The target was a DUF4248 domain-containing protein from Bacteroidaceae, with the sequence: MIQEEKAFIIKAYDKAELAELYSPGRTAAAALQTLYRWMQRNMPLQKELNEAGYNKYRHSFLKHEVAIIVKHLGEP

The starting antibody Fv, numbered sequentially along each chain, was: VH: QVQLVQSGAEVKKPGASVKVSCKASGYDFTLGEMHWVRQAPGQGLEWMGYINASNGETKYNEKFRGKATMTSDTSASTAYMELSSLRSDDTAVYYCARSPFFSTGLDYWGQGTTVTVSS VL: DIVMTQSPSTLSASVGDRVTITCKASQDIDFSLAWYQQKPGKAPKLLISDAFSLESGVPSRFSGSGSGTEFTLTISSLQPDDFATYFCQQGGEEPYTFGQGTKLEIK

Structure prediction before any mutation:
Amino acid sequence: MIQEEKAFIIKAYDKAELAELYSPGRTAAAALQTLYRWMQRNMPLQKELNEAGYNKYRHSFLKHEVAIIVKHLGEP
Amino acid sequence: QVQLVQSGAEVKKPGASVKVSCKASGYDFTLGEMHWVRQAPGQGLEWMGYINASNGETKYNEKFRGKATMTSDTSASTAYMELSSLRSDDTAVYYCARSPFFSTGLDYWGQGTTVTVSS
Amino acid sequence: DIVMTQSPSTLSASVGDRVTITCKASQDIDFSLAWYQQKPGKAPKLLISDAFSLESGVPSRFSGSGSGTEFTLTISSLQPDDFATYFCQQGGEEPYTFGQGTKLEIK
Repeated sequence: MIQEEKAFIIKAYDKAELAELYSPGRTAAAALQTLYRWMQRNMPLQKELNEAGYNKYRHSFLKHEVAIIVKHLGEP
Repeated sequence: QVQLVQSGAEVKKPGASVKVSCKASGYDFTLGEMHWVRQAPGQGLEWMGYINASNGETKYNEKFRGKATMTSDTSASTAYMELSSLRSDDTAVYYCARSPFFSTGLDYWGQGTTVTVSS
Repeated sequence: DIVMTQSPSTLSASVGDRVTITCKASQDIDFSLAWYQQKPGKAPKLLISDAFSLESGVPSRFSGSGSGTEFTLTISSLQPDDFATYFCQQGGEEPYTFGQGTKLEIK
């Protein structure tokens, strides 16, 4: 039986969960470090998240924040 | 290069107030947060709160609610912390320290401002 | 408030030793932990953010590990410049509390 590849869905994600989607097969720590490095280098992404009220102390990205991240980095 | 330069030492009497400044340079002041951390003589570090310079949003350690007021002037790239109704146990070194947009670590610190409260 | 408990409170060691300092959180903070070094009369210096990420300019003999509630800072071969007080700080939940500190002294 062939399983369909699951499409990426824009929704709220735990930060480690989203990071692991962008870096499959990595530990949560390594995936997070990689995702943050990419986002830290992307100034337009930072400014848009800032305007959207992003809270870096929250353990998850909200749906609209994920949409912004995907807009700038592409889908995982 | 990122620099945080704080205002000079202050000697105050009980009941007075003090406003400490922290001038930032070398980065976009509106990204990330400016935190304030105190260190009483011979003691450890105590997180007081932060301000987001882009929108003025503040978060306070409940211990300092009503004691500390954090503000910023984006055009001057300067954060401020005012301490009111000073008591002798407010004697400490007060640091400003920034966190970058995606990290919670405080990667650059001011030199510290010593506030001494004595009668 | 999340209580951050460091151990040991004081550590005596010699140049060249491998040193490990631990930090325990009273509740799960995932990877939201930073390590700082402080020398007398100076501001703290960030060594490690997000439990593992070594800050630019920090010597590679420093490393961090752990997640959840237990974290370690390791200095693989102690140098004279490393005698200082070390603090951890959690970023999981307000207030973003520090550990009480670990003083690393020359033996």

All structures and binding outcomes were computed rather than measured.

The first trial put phenylalanine in place of VH Leu31, serine in place of VH Phe102, tyrosine in place of VL Ile29 and glutamate in place of VL Phe52. Set against the starting Fv, the variant had inferior predicted binding. In CDR-H3, VH Phe102 had nestled among target Tyr36, Met39, Gln40, Leu45, Gln46, Leu49 and Tyr54. Serine formed hydrogen bonds but packed against only Tyr36 and Met39, probably leaving this largely hydrophobic site underfilled. The starting Fv remained the working design.

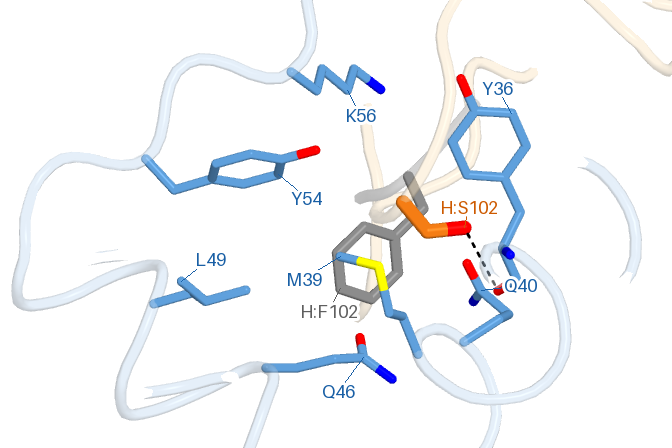
Serine in place of VH Phe102 near target Tyr36, Met39 and Tyr54, with the old side chain gray, the new one orange and target residues blue. Dashes in these pictures mark polar contacts in a single prediction; only those that persist from model to model count as bonds in the text.

The second trial introduced aspartate in place of VH Leu31, tyrosine in place of VH Phe101, asparagine in place of VH Phe102 and glycine in place of VL Ser53. The prediction was weakened binding. The Fv adopted a different pose: VH Phe101 had lain against target Gln46, Leu49, Asn50 and Tyr54, whereas tyrosine met target Lys15, Leu32, Tyr57 and His59. Making three hydrophobic side chains more polar may have undermined the original arrangement.

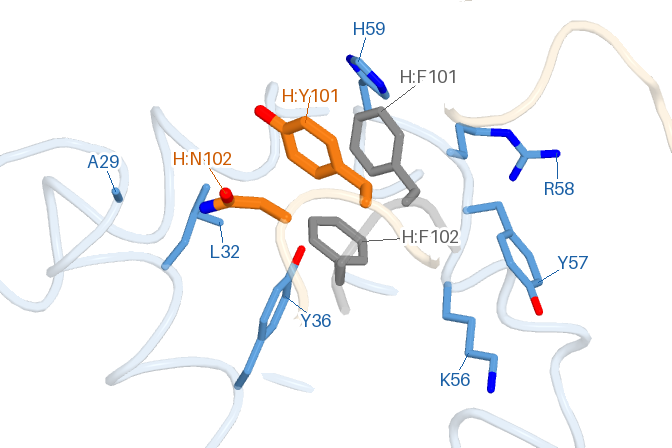
Tyrosine and asparagine in place of VH Phe101 and Phe102 near target Leu32, Tyr36 and Tyr57, with the old binder laid onto the new pose.

Had the working design taken on phenylalanine in place of VH Ser99 and leucine in place of VH Phe102, the expected result would have been a large loss of binding. No reliable pose emerged to explain it, although the pair removed both the hydroxyl bonded to target Lys56 and the ring beside target Tyr36 and Met39.

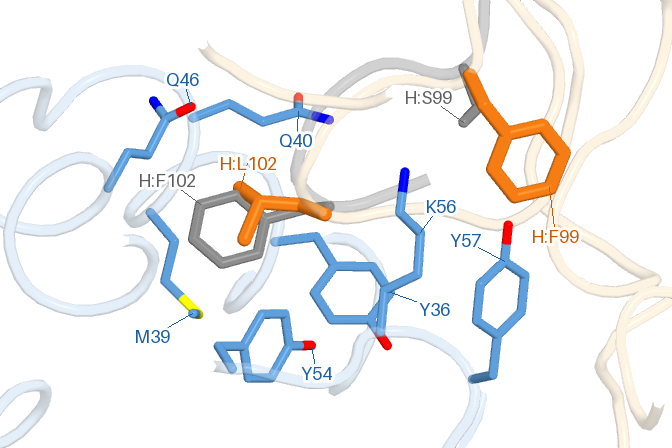
Phenylalanine and leucine in place of VH Ser99 and Phe102, with target Tyr36, Met39 and Lys56.

A variant with phenylalanine in place of VH Leu31 and tyrosine in place of VH Ser54 was set against the working design, and its computed binding was superior. The CDR-H1 phenylalanine kept leucine's contacts with target Met43, Gln46 and Asn50 and added Lys47. The CDR-H2 tyrosine traded a hydrogen bond to target Asn50 for packing against Asn50 and Glu51. Broader coverage of this helical surface apparently outweighed a lost salt bridge between VH Asp28 and target Lys47. Both replacements were carried forward.

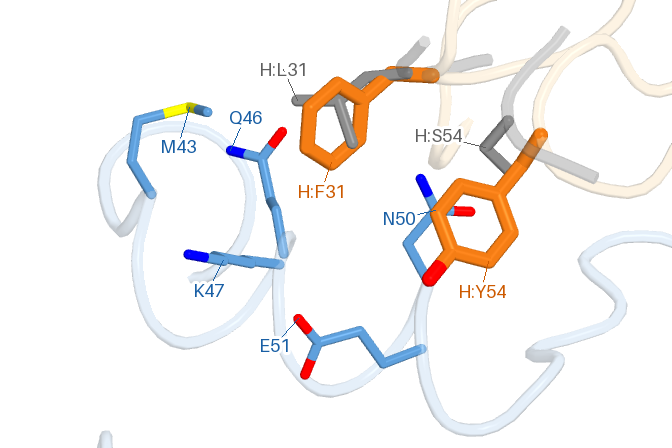
Phenylalanine and tyrosine in place of VH Leu31 and Ser54, with target Met43, Lys47, Asn50 and Glu51.

For histidine in place of VH Phe31 and aspartate in place of VH Glu33, the prediction was weaker binding than that of the working design. Histidine hydrogen-bonded to target Gln46 but lost Asn50, while the shorter acid preserved the salt bridge to target Lys56. The new polar bond may have been poor compensation for reduced packing.

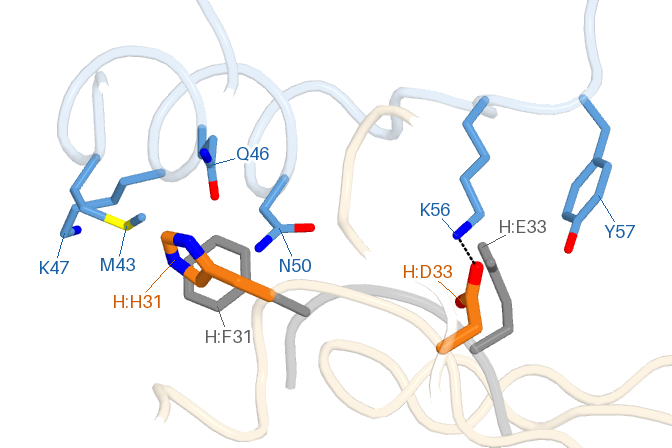
Histidine and aspartate in place of VH Phe31 and Glu33, with target Gln46, Asn50 and Lys56.

Adopting phenylalanine in place of VH Tyr54, lysine in place of VH Ser103 and threonine in place of both VL Phe31 and VL Gly92 would have brought a large predicted loss of binding. The two VH positions kept their partners, but neither threonine held a steady contact. The VL packing against target Ala28, Ala29 and Gln33 disappeared, which may have contributed.

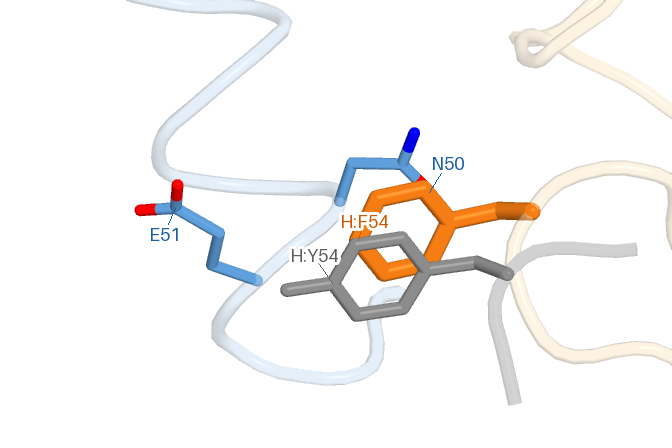
Phenylalanine in place of VH Tyr54, with target Asn50 and Glu51.

The seventh trial combined asparagine in place of VH Ser99, histidine in place of VH Phe101, tyrosine in place of VH Phe102 and aspartate in place of VL Phe52. Compared with the working design, its modelled binding was far inferior. The complex was too uncertain to interpret, though both CDR-H3 phenylalanines had touched target Leu49 and Tyr54, where polar groups might be costly to bury.

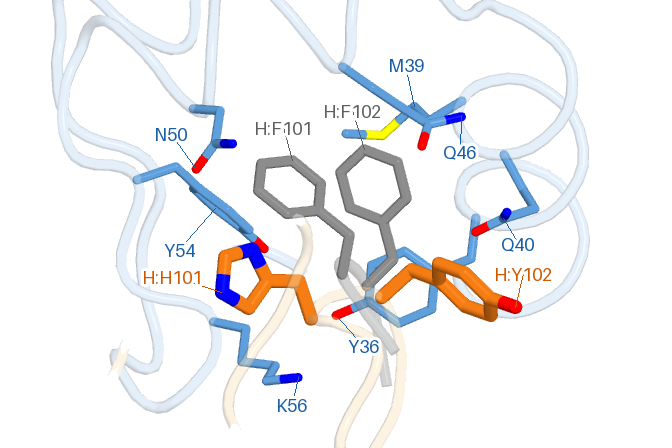
Histidine and tyrosine in place of VH Phe101 and Phe102, laid onto the earlier design's pose, with target Tyr36, Gln46 and Tyr54.

The next trial placed, all in VH, leucine in place of Thr30, tyrosine in place of Phe31, leucine in place of Phe101 and aspartate in place of Ser103. Binding was predicted to be greatly weakened. VH Leu101 retained only target Gln46 from the ring's former partners, VH Tyr31 lost target Gln46 and Asn50, and the backbone hydrogen bond from VH position 30 to that asparagine vanished. Together these changes suggested a loosened hold on the helix.

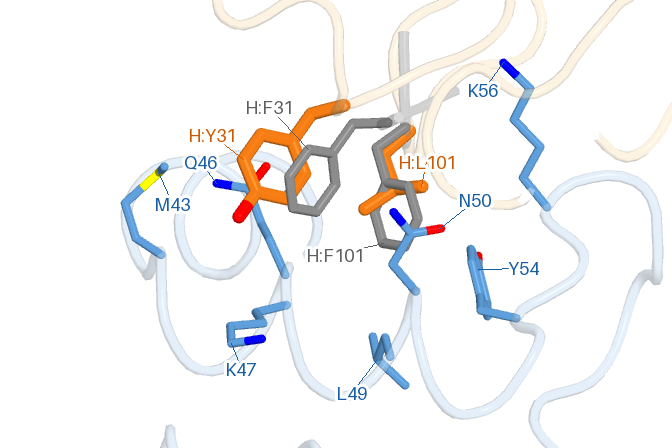
Tyrosine and leucine in place of VH Phe31 and Phe101, with target Met43, Gln46 and Asn50.

Had the binder acquired aspartate in place of VH Ser99, histidine in place of VH Phe101, tyrosine in place of VL Phe31 and asparagine in place of VL Gly91, predicted binding would have fallen sharply. The replacements altered a hydrogen-bond partner of target Lys56 and the ring beside target Leu49, but without a dependable structure the cause remained open.

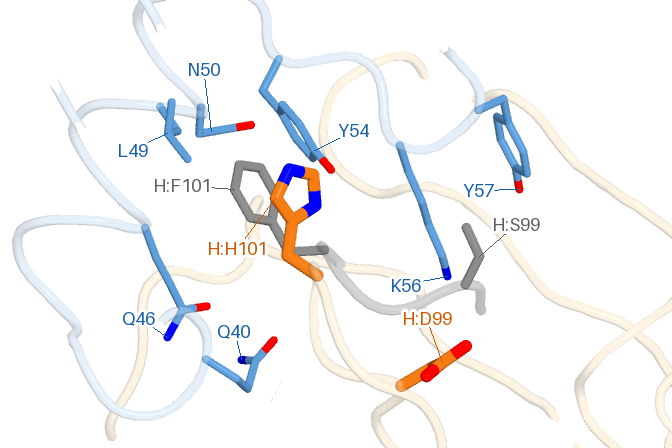
Aspartate and histidine in place of VH Ser99 and Phe101, with target Leu49, Tyr54 and Lys56.

A variant bearing glycine in place of VH Ser103, glutamate in place of VL Phe52 and serine in place of both VL Asp30 and VL Glu93 was essentially indistinguishable from the working design in computed binding. Glycine preserved the backbone hydrogen bond to target Lys56, which required no side chain. Glutamate only grazed target Ala29 and Gln33, where the ring had rested, and VH Glu33 lost its salt bridge. New contacts from VH His35 and Ser99 to target Tyr57 may have compensated. The variant was not retained.

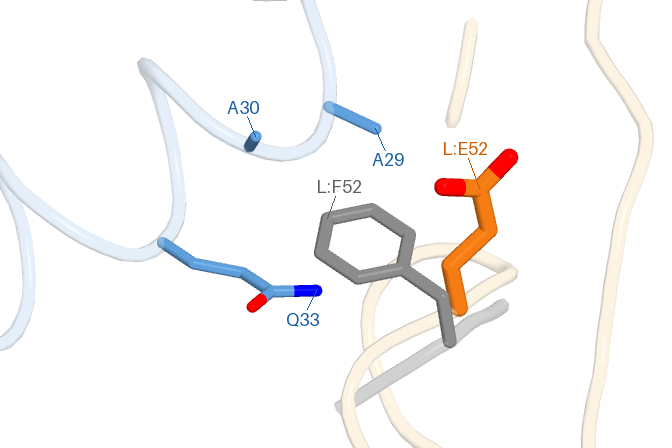
Glutamate in place of VL Phe52, with target Ala29, Ala30 and Gln33.

With threonine in place of VH His35 and tyrosine in place of VH Phe101, the prediction was much weaker binding. The histidine had hydrogen-bonded to target Tyr57, and tyrosine added a hydroxyl to a closely packed ring. Either could have mattered, but the Fv could not be placed with confidence.

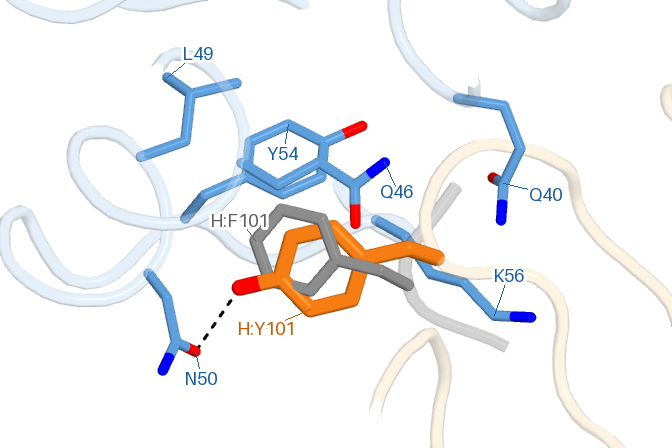
Tyrosine in place of VH Phe101, with target Gln46, Leu49, Asn50 and Tyr54.

Taking on arginine in place of VH Phe31, leucine in place of VH Tyr54, tryptophan in place of VH Phe101 and threonine in place of VL Asp50 would have meant a large loss of modelled binding. Three rings surrounding target Asn50 changed at once, and no trustworthy pose showed how their successors behaved.

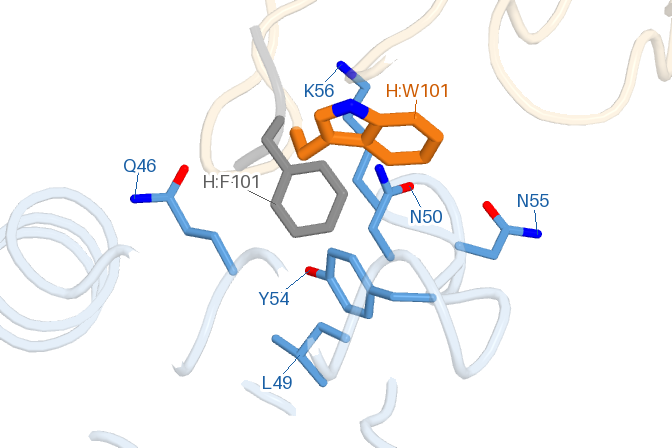
Tryptophan in place of VH Phe101, laid onto the earlier design's pose, with target Gln46, Asn50 and Tyr54.

The thirteenth trial used glutamate in place of VH Phe31, methionine in place of VH Phe102, leucine in place of VL Phe31 and glutamate in place of VL Phe52. Against the working design, its predicted binding was inferior. VH Glu31 touched only target Met43. The new methionine reached target Phe61 and kept Tyr36, Met39 and Tyr54, but gave up Gln40, Gln46 and Leu49. VH Thr30 and Phe101 also lost target Asn50, again suggesting poorer coverage of the helix.

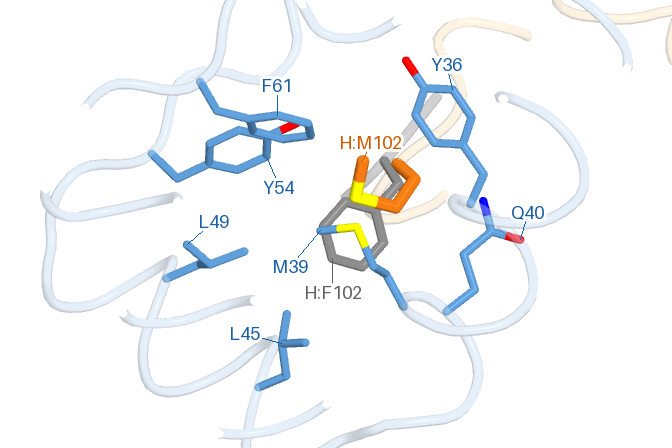
Methionine in place of VH Phe102, with target Tyr36, Met39, Tyr54 and Phe61.

For tyrosine in place of VL Gly92 alone, the prediction was improved binding. This CDR-L3 glycine had scarcely reached target His59, whereas tyrosine packed against it. The added surface against this loop residue was the likely source of the gain, which came despite VL Phe52 losing target Gln33. The replacement entered the working design.

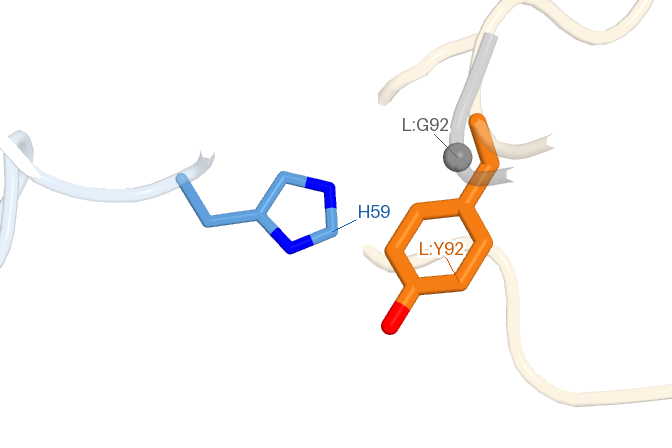
Tyrosine in place of VL Gly92, with target His59.

Had this design taken on aspartate in place of VH Tyr54 and tryptophan in place of VH Phe101, a large loss of binding would have been expected. Aspartate might have repelled target Glu51, and tryptophan might have crowded the site beside target Leu49, but the pose was too uncertain to confirm either idea.

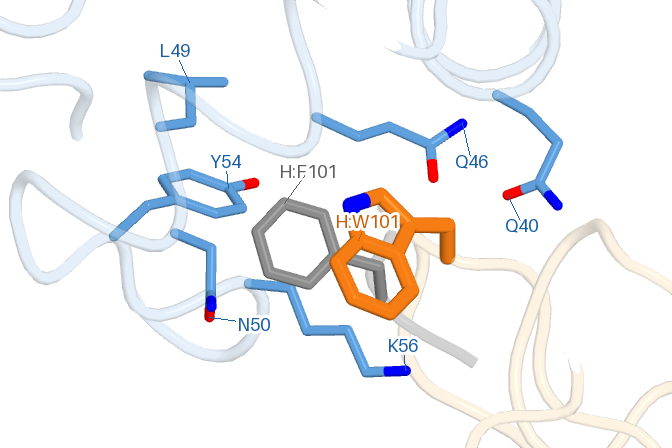
Tryptophan in place of VH Phe101, with target Gln46, Leu49 and Tyr54.

When methionine in place of VH Tyr50 and leucine in place of VL Phe31 were set against the working design, computed binding was about the same. Methionine maintained the packing against target Tyr57, and leucine that against target Ala29, so neither contact appeared to require an aromatic ring. The working design was left unchanged.

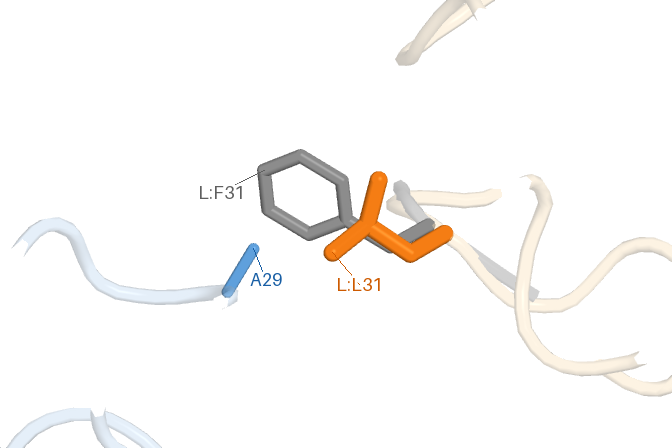
Leucine in place of VL Phe31, with target Ala29.

Another trial introduced serine in place of VH Phe101, tryptophan in place of VL Phe31, methionine in place of VL Ser53 and leucine in place of VL Tyr92. The prediction was greatly weakened binding. Serine offered a hydrogen bond to target Gln46 instead of the ring's broad packing, and leucine only brushed target His59. New VL packing against target Leu32, Gln33 and Tyr36 seemingly could not make up the difference.

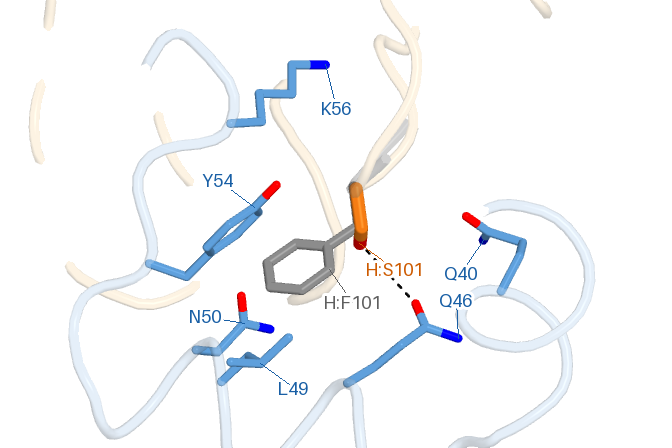
Serine in place of VH Phe101, with target Gln46, Leu49, Asn50 and Tyr54.

Giving the binder methionine in place of VH Phe101, glycine in place of VH Ser103, alanine in place of VL Ser32 and aspartate in place of VL Glu94 would, by prediction, improve binding. Methionine lost target Leu49 but kept Gln46, Asn50 and Tyr54, and its backbone gained a hydrogen bond to that tyrosine. Glycine retained the bond to target Lys56 and may have let the loop adjust. Neither VL position made steady contact before or after. Elsewhere, VH Glu33 exchanged its salt bridge for packing and hydrogen bonding with target Tyr57, while VH Phe31 lost target Asn50 and VH Tyr54 lost target Glu51. No single replacement could be credited, and all four were carried forward.

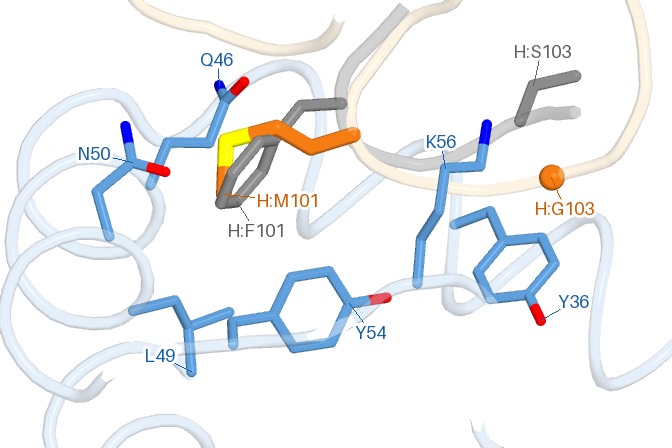
Methionine and glycine in place of VH Phe101 and Ser103, with target Gln46, Asn50, Tyr54 and Lys56.

This was the best design overall, with a confidently modelled interface and far better predicted binding than the starting Fv. It carried VH Phe31, Tyr54, Met101 and Gly103, together with VL Ala32, Tyr92 and Asp94, in the sequence: VH: QVQLVQSGAEVKKPGASVKVSCKASGYDFTFGEMHWVRQAPGQGLEWMGYINAYNGETKYNEKFRGKATMTSDTSASTAYMELSSLRSDDTAVYYCARSPMFGTGLDYWGQGTTVTVSS VL: DIVMTQSPSTLSASVGDRVTITCKASQDIDFALAWYQQKPGKAPKLLISDAFSLESGVPSRFSGSGSGTEFTLTISSLQPDDFATYFCQQGYEDPYTFGQGTKLEIK

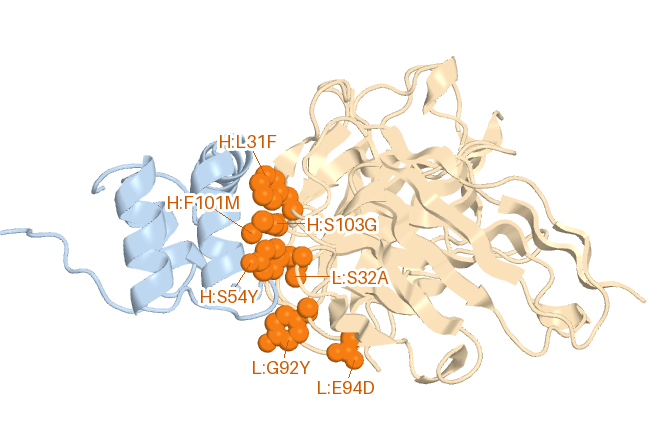
The final complex, with the target pale blue, the binder pale orange and side chains that differ from the start as orange spheres.

Taken together, the predictions favored a hydrophobic CDR-H3 tip against the target surface formed by Tyr36, Met39, Gln46, Leu49 and Tyr54. Phenylalanine was preferred at VH position 102, and methionine or phenylalanine at VH position 101. Every variant with another residue at either position fared worse, though always alongside other replacements. Because these included leucine and tryptophan, shape seemed to matter as well as hydrophobicity. Beside the tip, target Lys56 was held by VH Ser99 and the backbones of VH Pro100 and position 103, where glycine sufficed.

Around this core, the predictions favored aromatic side chains at VH positions 31 and 54, along the target helix near Gln46 and Asn50, and tyrosine at VL position 92 against target His59, the only gain isolated to one replacement. Target Tyr57 was covered by VH Glu33, VH Tyr50 and VL Tyr96. VH position 50 and VL position 31 tolerated nonaromatic hydrophobic residues, and neither starting salt bridge appeared essential. The changes to avoid, on this computed evidence, were small or polar residues at the CDR-H3 tip, polar or charged residues at VH position 31, and larger residues in place of VH Ser99.